Q: The target is the DUF4377 domain-containing protein from Neisseria animaloris.

Its sequence is: MNIFHKLTCLLTVAAGACTVSPASSDIYWVSGTKAECSAGAGKMMCLRVSKHPDLQQADWQYFYAPIKGFVFEEGILKKIEVRKTELVPETVPADASSIRYTLVRELEKRPDNPELYR

The starting binder is a nanobody, numbered sequentially along its chain: QVQLQESGGGLVQAGGSLRLSCAASGSISSINNMGWYRQAPGKQRELVAVISGDITFYADSVKGRFTISRDNAKNTVYLQMDSLRPEDTAVYYCNAYTYKNNIKSYWGQGTQVTVSS

The two are predicted to dock like this:
Amino acid sequence: MNIFHKLTCLLTVAAGACTVSPASSDIYWVSGTKAECSAGAGKMMCLRVSKHPDLQQADWQYFYAPIKGFVFEEGILKKIEVRKTELVPETVPADASSIRYTLVRELEKRPDNPELYR
Amino acid sequence: QVQLQESGGGLVQAGGSLRLSCAASGSISSINNMGWYRQAPGKQRELVAVISGDITFYADSVKGRFTISRDNAKNTVYLQMDSLRPEDTAVYYCNAYTYKNNIKSYWGQGTQVTVSS
């Protein structure tokens, strides 16, 4: 005797390489102060980002990529959630992979004073 | 050059209130934020409260008891301290942080707050 369960299965065909299976989400602290950083042969203004969750142990690194949806505010320290999406350009070698950073949400903002931590 | 003048410290019983004032003068158009920090004997200076425009931040230990405010016409920042506890005893320092021209932090001389039980 066979028991039939009505299986409502939405078969979702993953569209080619445009969907976000290897995406990850990170928490960043973003300083209210940008810094000049090297960009190949020239200079640019970089965000300063720390991935350490404890602000008193912040490890500020230059961050060269744009973060889509993020608004920098001078003098305002922000805690943000960022999604990373790895995109491999078809015409570029795999070692030139592009990572797209997207703001998921702003978790906190406060007036910045970088002289009081680190 | 930013000059900060603090006032309003003193001795108060636990459960009491004090209001600190910090008047800024000099090159005040460059100030991005102002705030209050405190240092008890043998401890590191710690953030109490900061204000920049409409954005405020408080240390967890003072939330709901302390209120920072700013009077832009007087270039003065206030710290209203309610429900004071003995652990609030410290030297309280006013701070101003600038971004224009040079990134600098300016400090007042400090004012003693003593909360007796």
């Amino acid at each position: 005797m066979n028991i039939f369960h009505k299986l409502t299965c939405l078969l979702t065909v993953a569209a080619g390489a445009c969907t976000v299976s290897p995406a990850s989400s990170d928490i960043y602290w973003v300083s209210g102060t940008k810094a000049e950083c090297s960009a190949g042969a020239g200079k640019m203004m970089c965000l300063r980002v720390s991935k350490h969750p404890d602000l008193q142990q912040a490890d500020w690194q230059y961050f060269y990529a744009p973060i889509k949806g993020f608004v920098f505010e001078e003098g305002i320290l922000k805690k943000i959630e960022v999604r990373k999406t790895e995109l491999v350009p078809e015409t570029v070698p795999a070692d030139a992979s592009s990572i797209r950073y997207t703001l998921v949400r702003e978790l906190e903002k406060r007036p910045d004073n970088p002289e009081l931590y680190r | 050059q930013v000059q900060l003048q603090e006032s309003g410290g003193g001795l108060v019983q636990a459960g009491g209130s004090l209001r600190l004032s910090c008047a800024a003068s000099g090159s005040i158009s460059s100030i991005n934020n102002m705030g209050w920090y405190r240092q008890a004997p043998g401890k590191q200076r710690e953030l109490v409260a900061v204000i920049s425009g409409d954005i405020t931040f408080y240390a967890d230990s003072v939330k709901g008891r302390f209120t920072i405010s700013r009077d832009n016409a007087k270039n003065t920042v206030y710290l209203q301290m309610d429900s004071l506890r003995p652990e609030d005893t410290a030297v309280y320092y006013c701070n101003a942080y600038t971004y224009k021209n040079n990134i600098k932090s300016y400090w007042g001389q400090g004012t003693q707050v003593t909360v007796s039980s």

A: Every structure here is modeled, so each effect on binding is a prediction rather than a measurement.

Q: The first step is F57L/Y97V. After these swaps, does binding to the target go down?

A: No, it is predicted to go up, and this variant becomes the parent, the design that the next step builds on. In CDR2, Leu57 keeps the contact Phe57 makes with target Arg110 and also reaches Leu116. In CDR3, Tyr97 lies against target Asp112, Asn113 and Pro114, while the smaller Val97 keeps only Pro114.

Binder Tyr99 gains a hydrogen bond to the target's Asp112 backbone, and binder Ile103 meets target Pro114. Removing a bulky ring may let the loop settle closer, but neither swap can be credited alone.

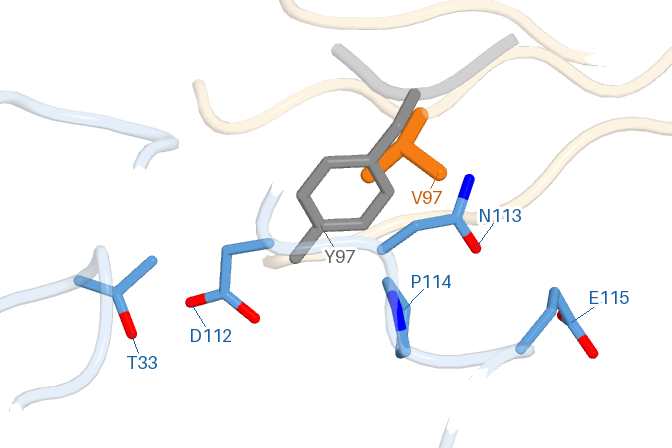
Y97V near target Asp112, Asn113 and Pro114, with the old side chain in gray, the new one in orange and target residues in blue. Here and below, any dashes link polar atoms that lie close in one sampled model; the description keeps to bonds found in a majority of the models.

Q: Is the I51Y variant a stronger or weaker binder than the parent?

A: Stronger, by prediction, so it becomes the parent. The contacts do not explain why. Ile51 in CDR2 only grazes target Pro111, and Tyr51 has no lasting contact with the target. Binder Asn33 even loses its hydrogen bonds to target Asn113 and the Asp112 backbone, and binder Tyr37 loses its bond to Asn113.

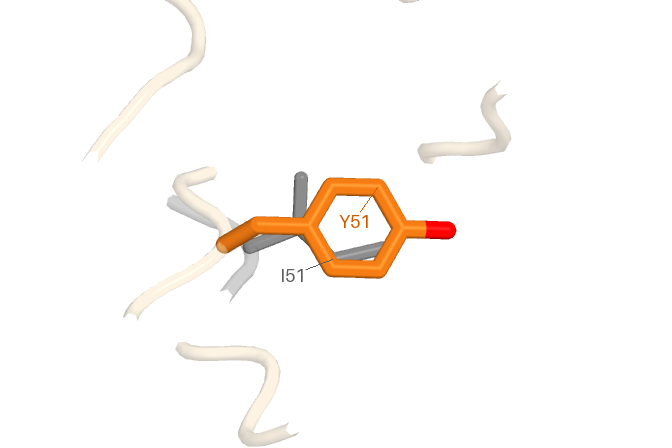
I51Y, with the old binder overlaid on the new pose and no target residue near enough to draw.

Q: Does L57F/Y99R damage the interface?

A: Yes, predicted binding suffers, and the parent stays. Phe57 covers the same target patch as Leu57: Ile76, Lys109, Arg110 and Pro111. Binder Tyr99 rests against target Thr33, Gly75 and Asp112 and hydrogen-bonds to the Asp112 backbone, whereas Arg99 touches only Glu74.

Binder Asn33 and Val97 gain contacts, but Ile55 loses target Ile76 and Ser105 loses its bond to target Glu115. A positive charge near an acidic residue may be poor compensation for the tyrosine's fit, though either swap could be responsible.

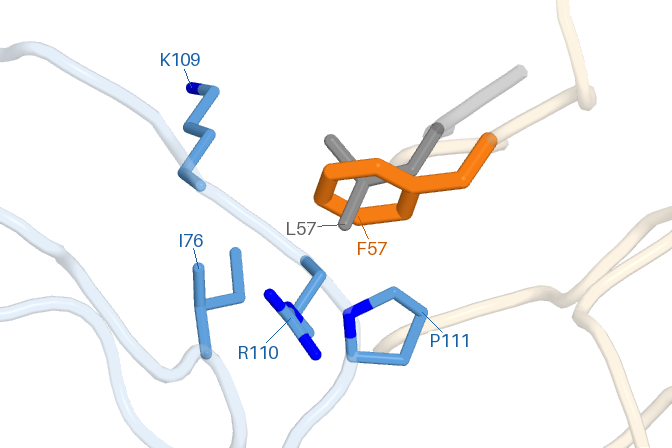
L57F beside target Ile76, Lys109, Arg110 and Pro111.

Q: Does N32T/L57N weaken or strengthen the binder's grip?

A: It greatly weakens the predicted grip, and the variant cannot be placed reliably on the target. In the parent, Asn32 in CDR1 hydrogen-bonds to the target's Glu74 backbone, which threonine may be too short to reach. Polar Asn57 probably also suits the greasy surface around target Ile76 and Pro111 less well than leucine. Neither swap is kept.

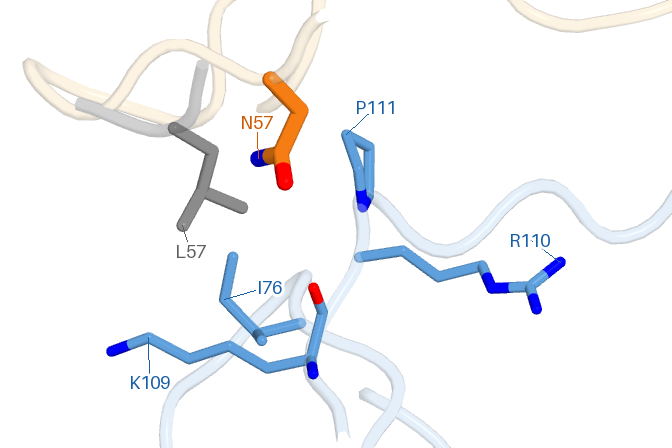
L57N with target Ile76, Lys109, Arg110 and Pro111.

Q: If we introduce V50P/L57V, should we expect the binder to improve?

A: No, expect a steep decline, so the parent stands. Binder Val50 and Leu57 both lean on target Pro111, and the variant has no trustworthy bound arrangement to compare. Proline may distort the strand leading into CDR2, while valine may fall short of the patch leucine covers.

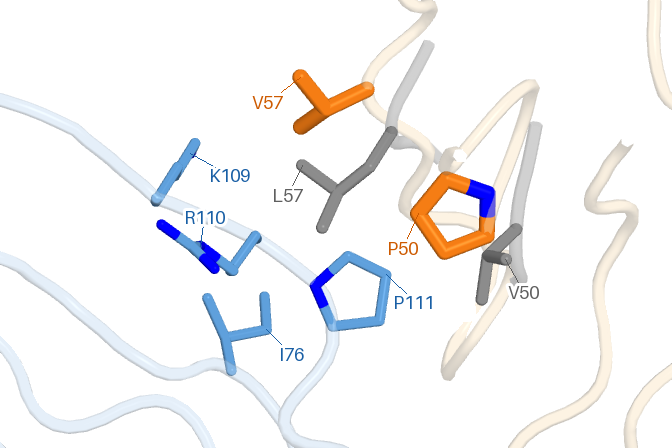
V50P/L57V overlaid on the parent's pose, near target Ile76, Lys109, Arg110 and Pro111.

Q: Would N33E/Y99T be a gain or a loss for binding?

A: A large predicted loss, and it is set aside. In the parent, Asn33 in CDR1 hydrogen-bonds to the target's Gly75 backbone, and Tyr99 lies against that same glycine. The new contacts are uncertain, but glutamate plausibly brings negative charge too near target Glu74 and Asp112, and threonine lacks the ring's reach.

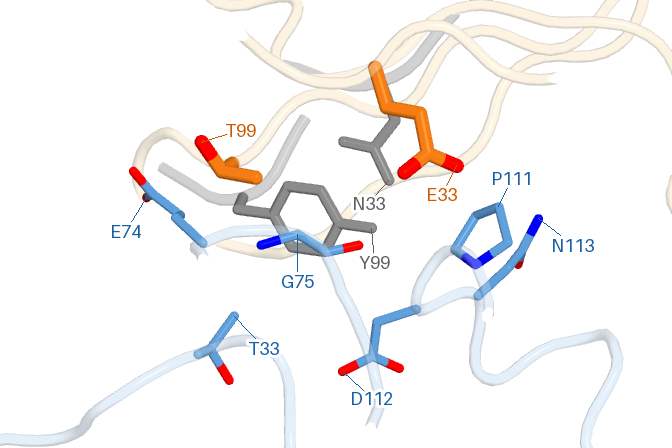
N33E/Y99T overlaid on the parent's pose, near target Thr33, Glu74, Gly75 and Asp112.

Q: After S105K, does binding go down?

A: Yes, it falls sharply in the prediction, so serine stays. Ser105 in CDR3 hydrogen-bonds to target Asn113 and Glu115, while the lysine variant finds no convincing placement. Although lysine complements the glutamate's charge, the site seems to need a small hydroxyl group at close range.

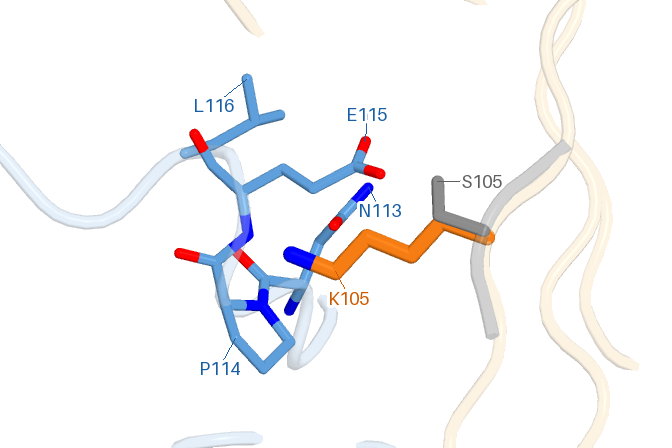
S105K overlaid on the parent's pose, beside target Asn113, Pro114, Glu115 and Leu116.

Q: Is the V97H variant stronger or weaker than the parent?

A: Neither, it is predicted to be about on par, and valine is retained. Val97 only brushes target Asp112 and Asn113 in this parent, while His97 hydrogen-bonds to Asn113 and touches Pro114. Nearby CDR3 residues also gain contacts with target Gly32, Lys34 and Met45. However, binder Ser105 loses target Glu115 and binder Tyr37 loses target Leu116, so the changes may cancel.

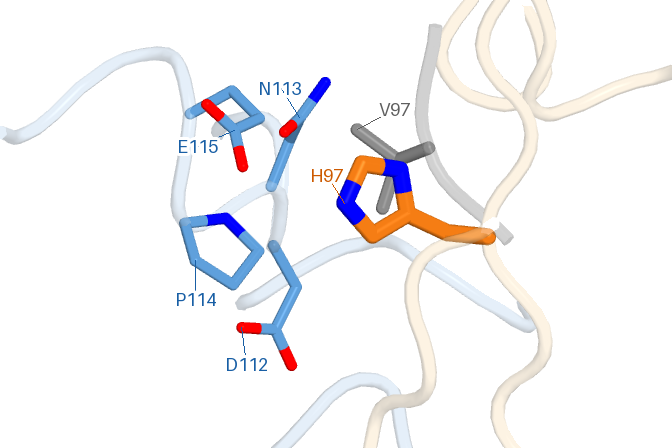
V97H beside target Asp112, Asn113, Pro114 and Glu115.

Q: Does S52Y damage the interface?

A: Yes, binding is expected to suffer badly, and the swap is dropped. Ser52 in CDR2 hydrogen-bonds to the target's Glu74 backbone and sits against Ile76. With tyrosine, no dependable complex emerges. Its hydroxyl lies much farther out, and its ring probably crowds a space that fits serine.

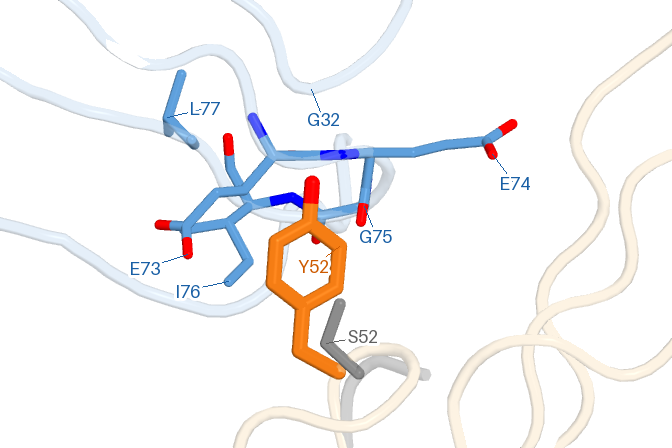
S52Y overlaid on the parent's pose, near target Glu73, Glu74, Gly75 and Ile76.

Q: Does Y99W weaken or strengthen the grip?

A: It weakens the modeled grip a great deal, so tyrosine stays. Trp99 still touches target Thr33, Gly75 and Asp112 and adds Glu74, but the hydrogen bond to the Asp112 backbone disappears. Because this swap comes alone, it suggests that tyrosine's shape and well-placed hydroxyl matter more than extra aromatic surface.

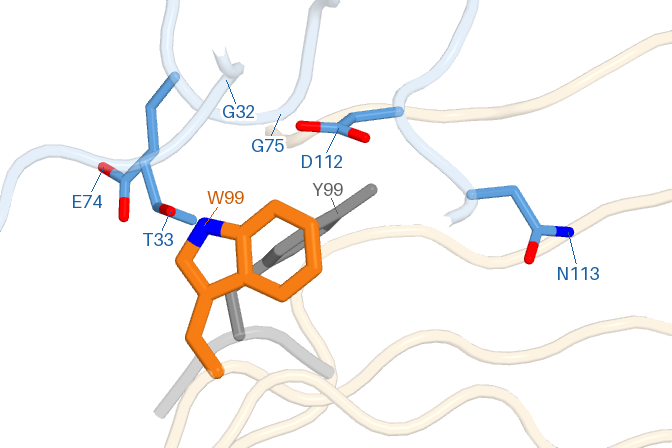
Y99W among target Thr33, Glu74, Gly75 and Asp112.

Q: With N95D/I103T, should we expect an improvement?

A: No, expect a large decline, leaving the parent unchanged. In its CDR3, Asn95 hydrogen-bonds to target Asn113, and Ile103 lies against target Thr33 and Pro114. The variant's position is unresolved. Aspartate gives up the amide's hydrogen-bond donor and threonine offers less nonpolar surface, so either could contribute.

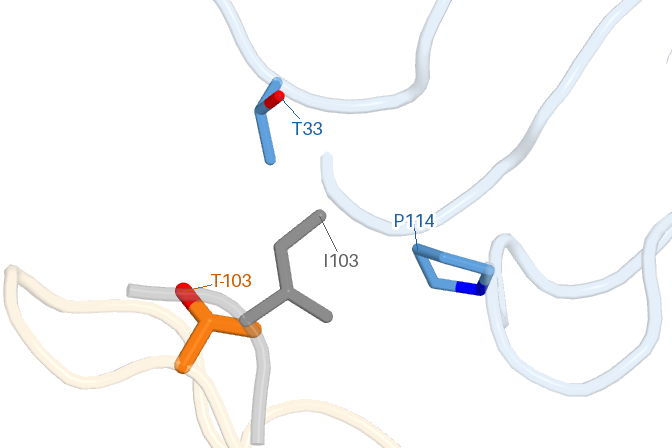
I103T overlaid on the parent's pose, beside target Thr33 and Pro114.

Q: Would T56I/N102G be a gain or a loss?

A: A predicted gain, and both swaps pass into the new parent. Neither position 56 in CDR2 nor position 102 in CDR3 holds a steady contact with the target, before or after, so the contacts offer no explanation. Glycine might ease a turn in the loop, but that is conjecture, and isoleucine could matter as much.

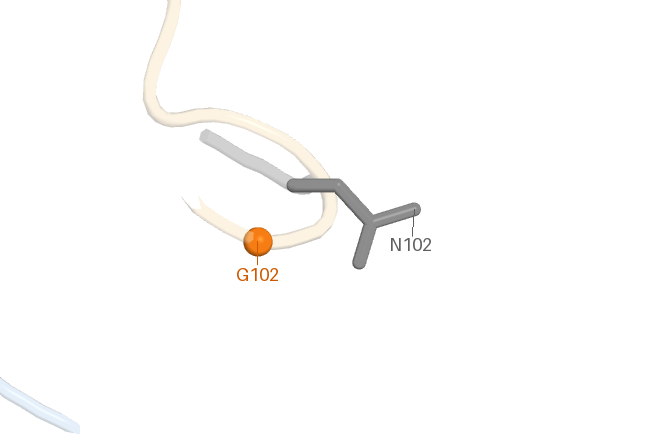
N102G, with no target residue near enough to draw.

Q: After I55L/Y99W, does binding go down?

A: Yes, predicted binding drops steeply, and the pair is discarded. Ile55 in CDR2 touches target Glu73 and Ile76, while Leu55 keeps only Glu73. In this parent, Tyr99 hydrogen-bonds to the target backbone at Gly75 and Asp112, and Trp99 bonds to neither.

Binder Asn32 also loses its bond to target Glu74, though binder Asn33 and Val97 gain contacts. The result agrees with Y99W alone, but leucine may add to the cost.

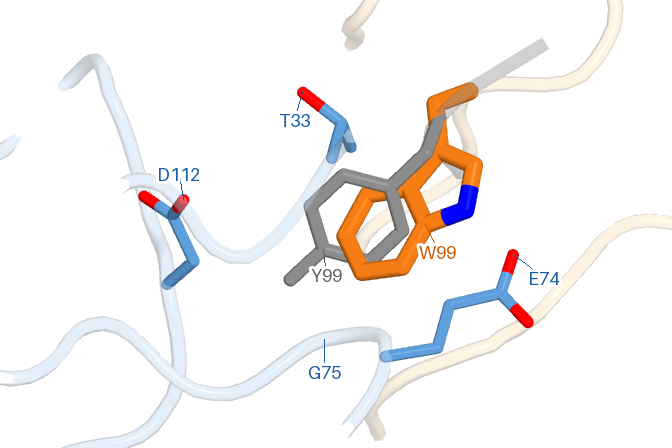
Y99W beside target Thr33, Glu74, Gly75 and Asp112.

Q: Is N33D/N95G a stronger or weaker binder than the parent?

A: Far weaker, by prediction, so both asparagines stay. Binder Asn33 hydrogen-bonds to the target's Gly75 backbone, and binder Asn95 to target Asn113. The variant has no reliable placement, but neither aspartate nor glycine offers a side-chain donor, so both bonds may be lost.

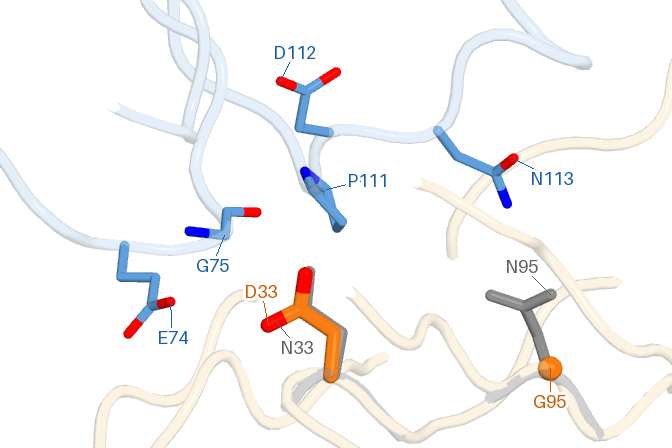
N33D/N95G overlaid on the parent's pose, near target Glu74, Gly75, Asp112 and Asn113.

Q: Does S52L/Y99N damage the interface?

A: Yes, predicted binding suffers severely, so it goes no further. The parent's Ser52 and Tyr99 both hydrogen-bond to the target backbone. The variant's contacts are too uncertain to read, but leucine's side chain cannot make such bonds, and asparagine is probably too short to replace tyrosine.

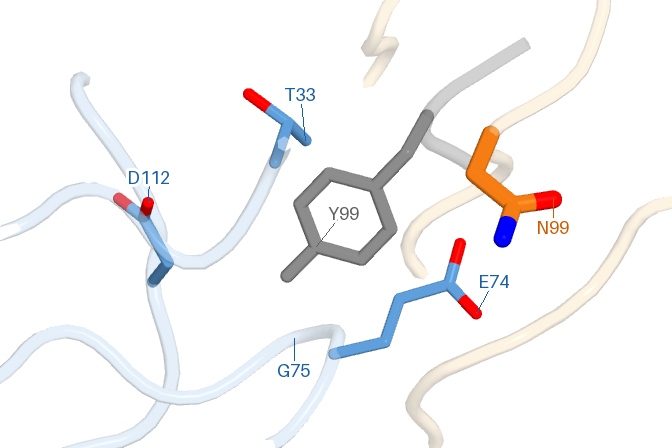
Y99N overlaid on the parent's pose, near target Thr33, Glu74, Gly75 and Asp112.

Q: Does N33F/Y99H weaken or strengthen the grip?

A: It greatly weakens the computed grip, and the parent remains. Binder Asn33 and Tyr99 both bond to the target's Gly75 backbone, and where the variant sits is unclear. Phenylalanine has no polar group to offer there, and histidine probably cannot reach as far as tyrosine's hydroxyl.

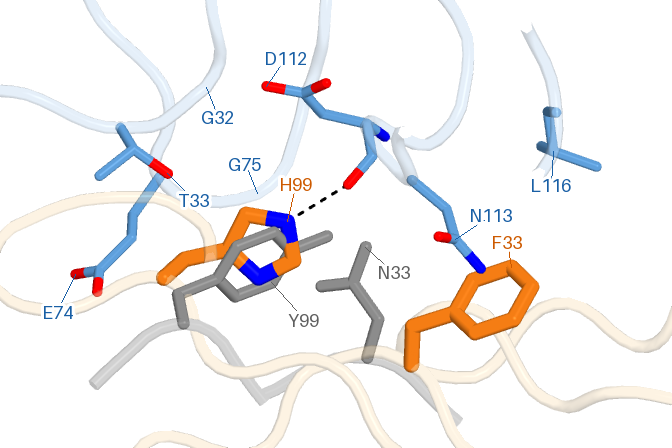
N33F/Y99H with target Thr33, Glu74, Gly75 and Asp112.

Q: If we introduce N33L/I103N, should the binder improve?

A: No, expect a sharp decline, so neither swap is kept. Leu33 touches target Gly75 and Pro111 but lacks asparagine's bond to the Gly75 backbone. Asn103 keeps target Pro114 and loses Thr33, while binder Asn32 loses its bond to target Glu74. The added nonpolar contact apparently cannot offset these losses.

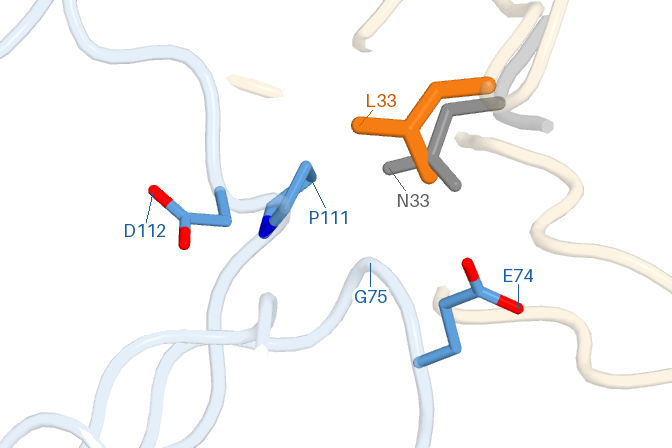
N33L beside target Glu74, Gly75, Pro111 and Asp112.

Q: Would I31F/L57F be a gain or a loss?

A: A predicted loss, so the parent stands. Position 31 in CDR1 has no lasting target contact either way, and Phe57 covers the same patch as Leu57. Binder Asn33 gains a bond to the target's Asp112 backbone, but binder Asn32 and Ser52 lose theirs to target Glu74, and Ile55 loses target Glu73. The larger ring at 57 may shift the binder, though no variant isolates it.

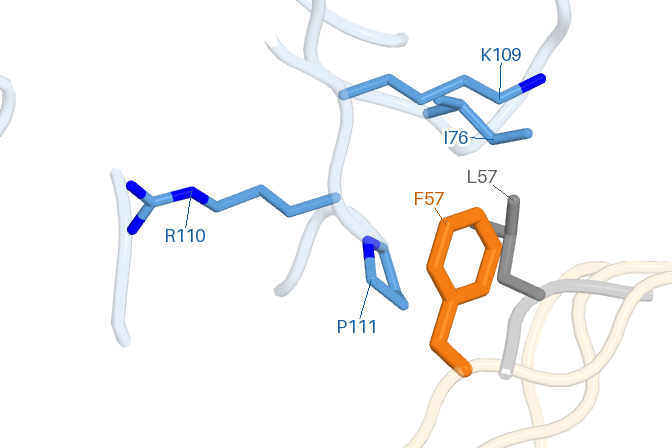
L57F with target Ile76, Lys109, Arg110 and Pro111.

Q: Which design is best overall?

A: The one carrying I51Y/T56I/F57L/Y97V/N102G. It is predicted to bind far better than the start, with moderate confidence in its modeled interface.

Its sequence is: QVQLQESGGGLVQAGGSLRLSCAASGSISSINNMGWYRQAPGKQRELVAVYSGDIILYADSVKGRFTISRDNAKNTVYLQMDSLRPEDTAVYYCNAVTYKNGIKSYWGQGTQVTVSS

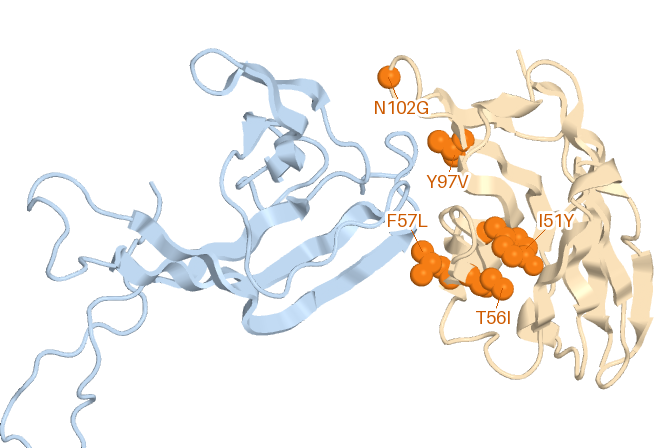
The whole final complex, with the target in pale blue, the binder in pale orange and side chains that differ from the start as orange spheres.

Q: What does this target want from a binder?

A: The predictions favor neutral polar side chains that fit the target's backbone: binder Asn32 and Ser52 at target Glu74, binder Asn33 at target Gly75, and binder Tyr99 at target Gly75 and Asp112. Binder Asn95 and Ser105 add bonds to target Asn113, with the serine also reaching Glu115.

They also favor medium-sized nonpolar residues: binder Val50, Ile55 and Leu57 over the patch around target Ile76 and Pro111, and binder Ile103 against target Thr33 and Pro114. Framework Tyr37, Arg45 and Trp107 cover target Leu116.

Binder position 97 accepts valine or histidine, and positions without steady contacts, such as 51, 56 and 102, are worth varying. The clearest swaps to avoid are the bulkier S52Y, Y99W and S105K. Replacing binder Asn33, Leu57 or Asn95 also looks unfavorable, although that evidence comes only from paired swaps.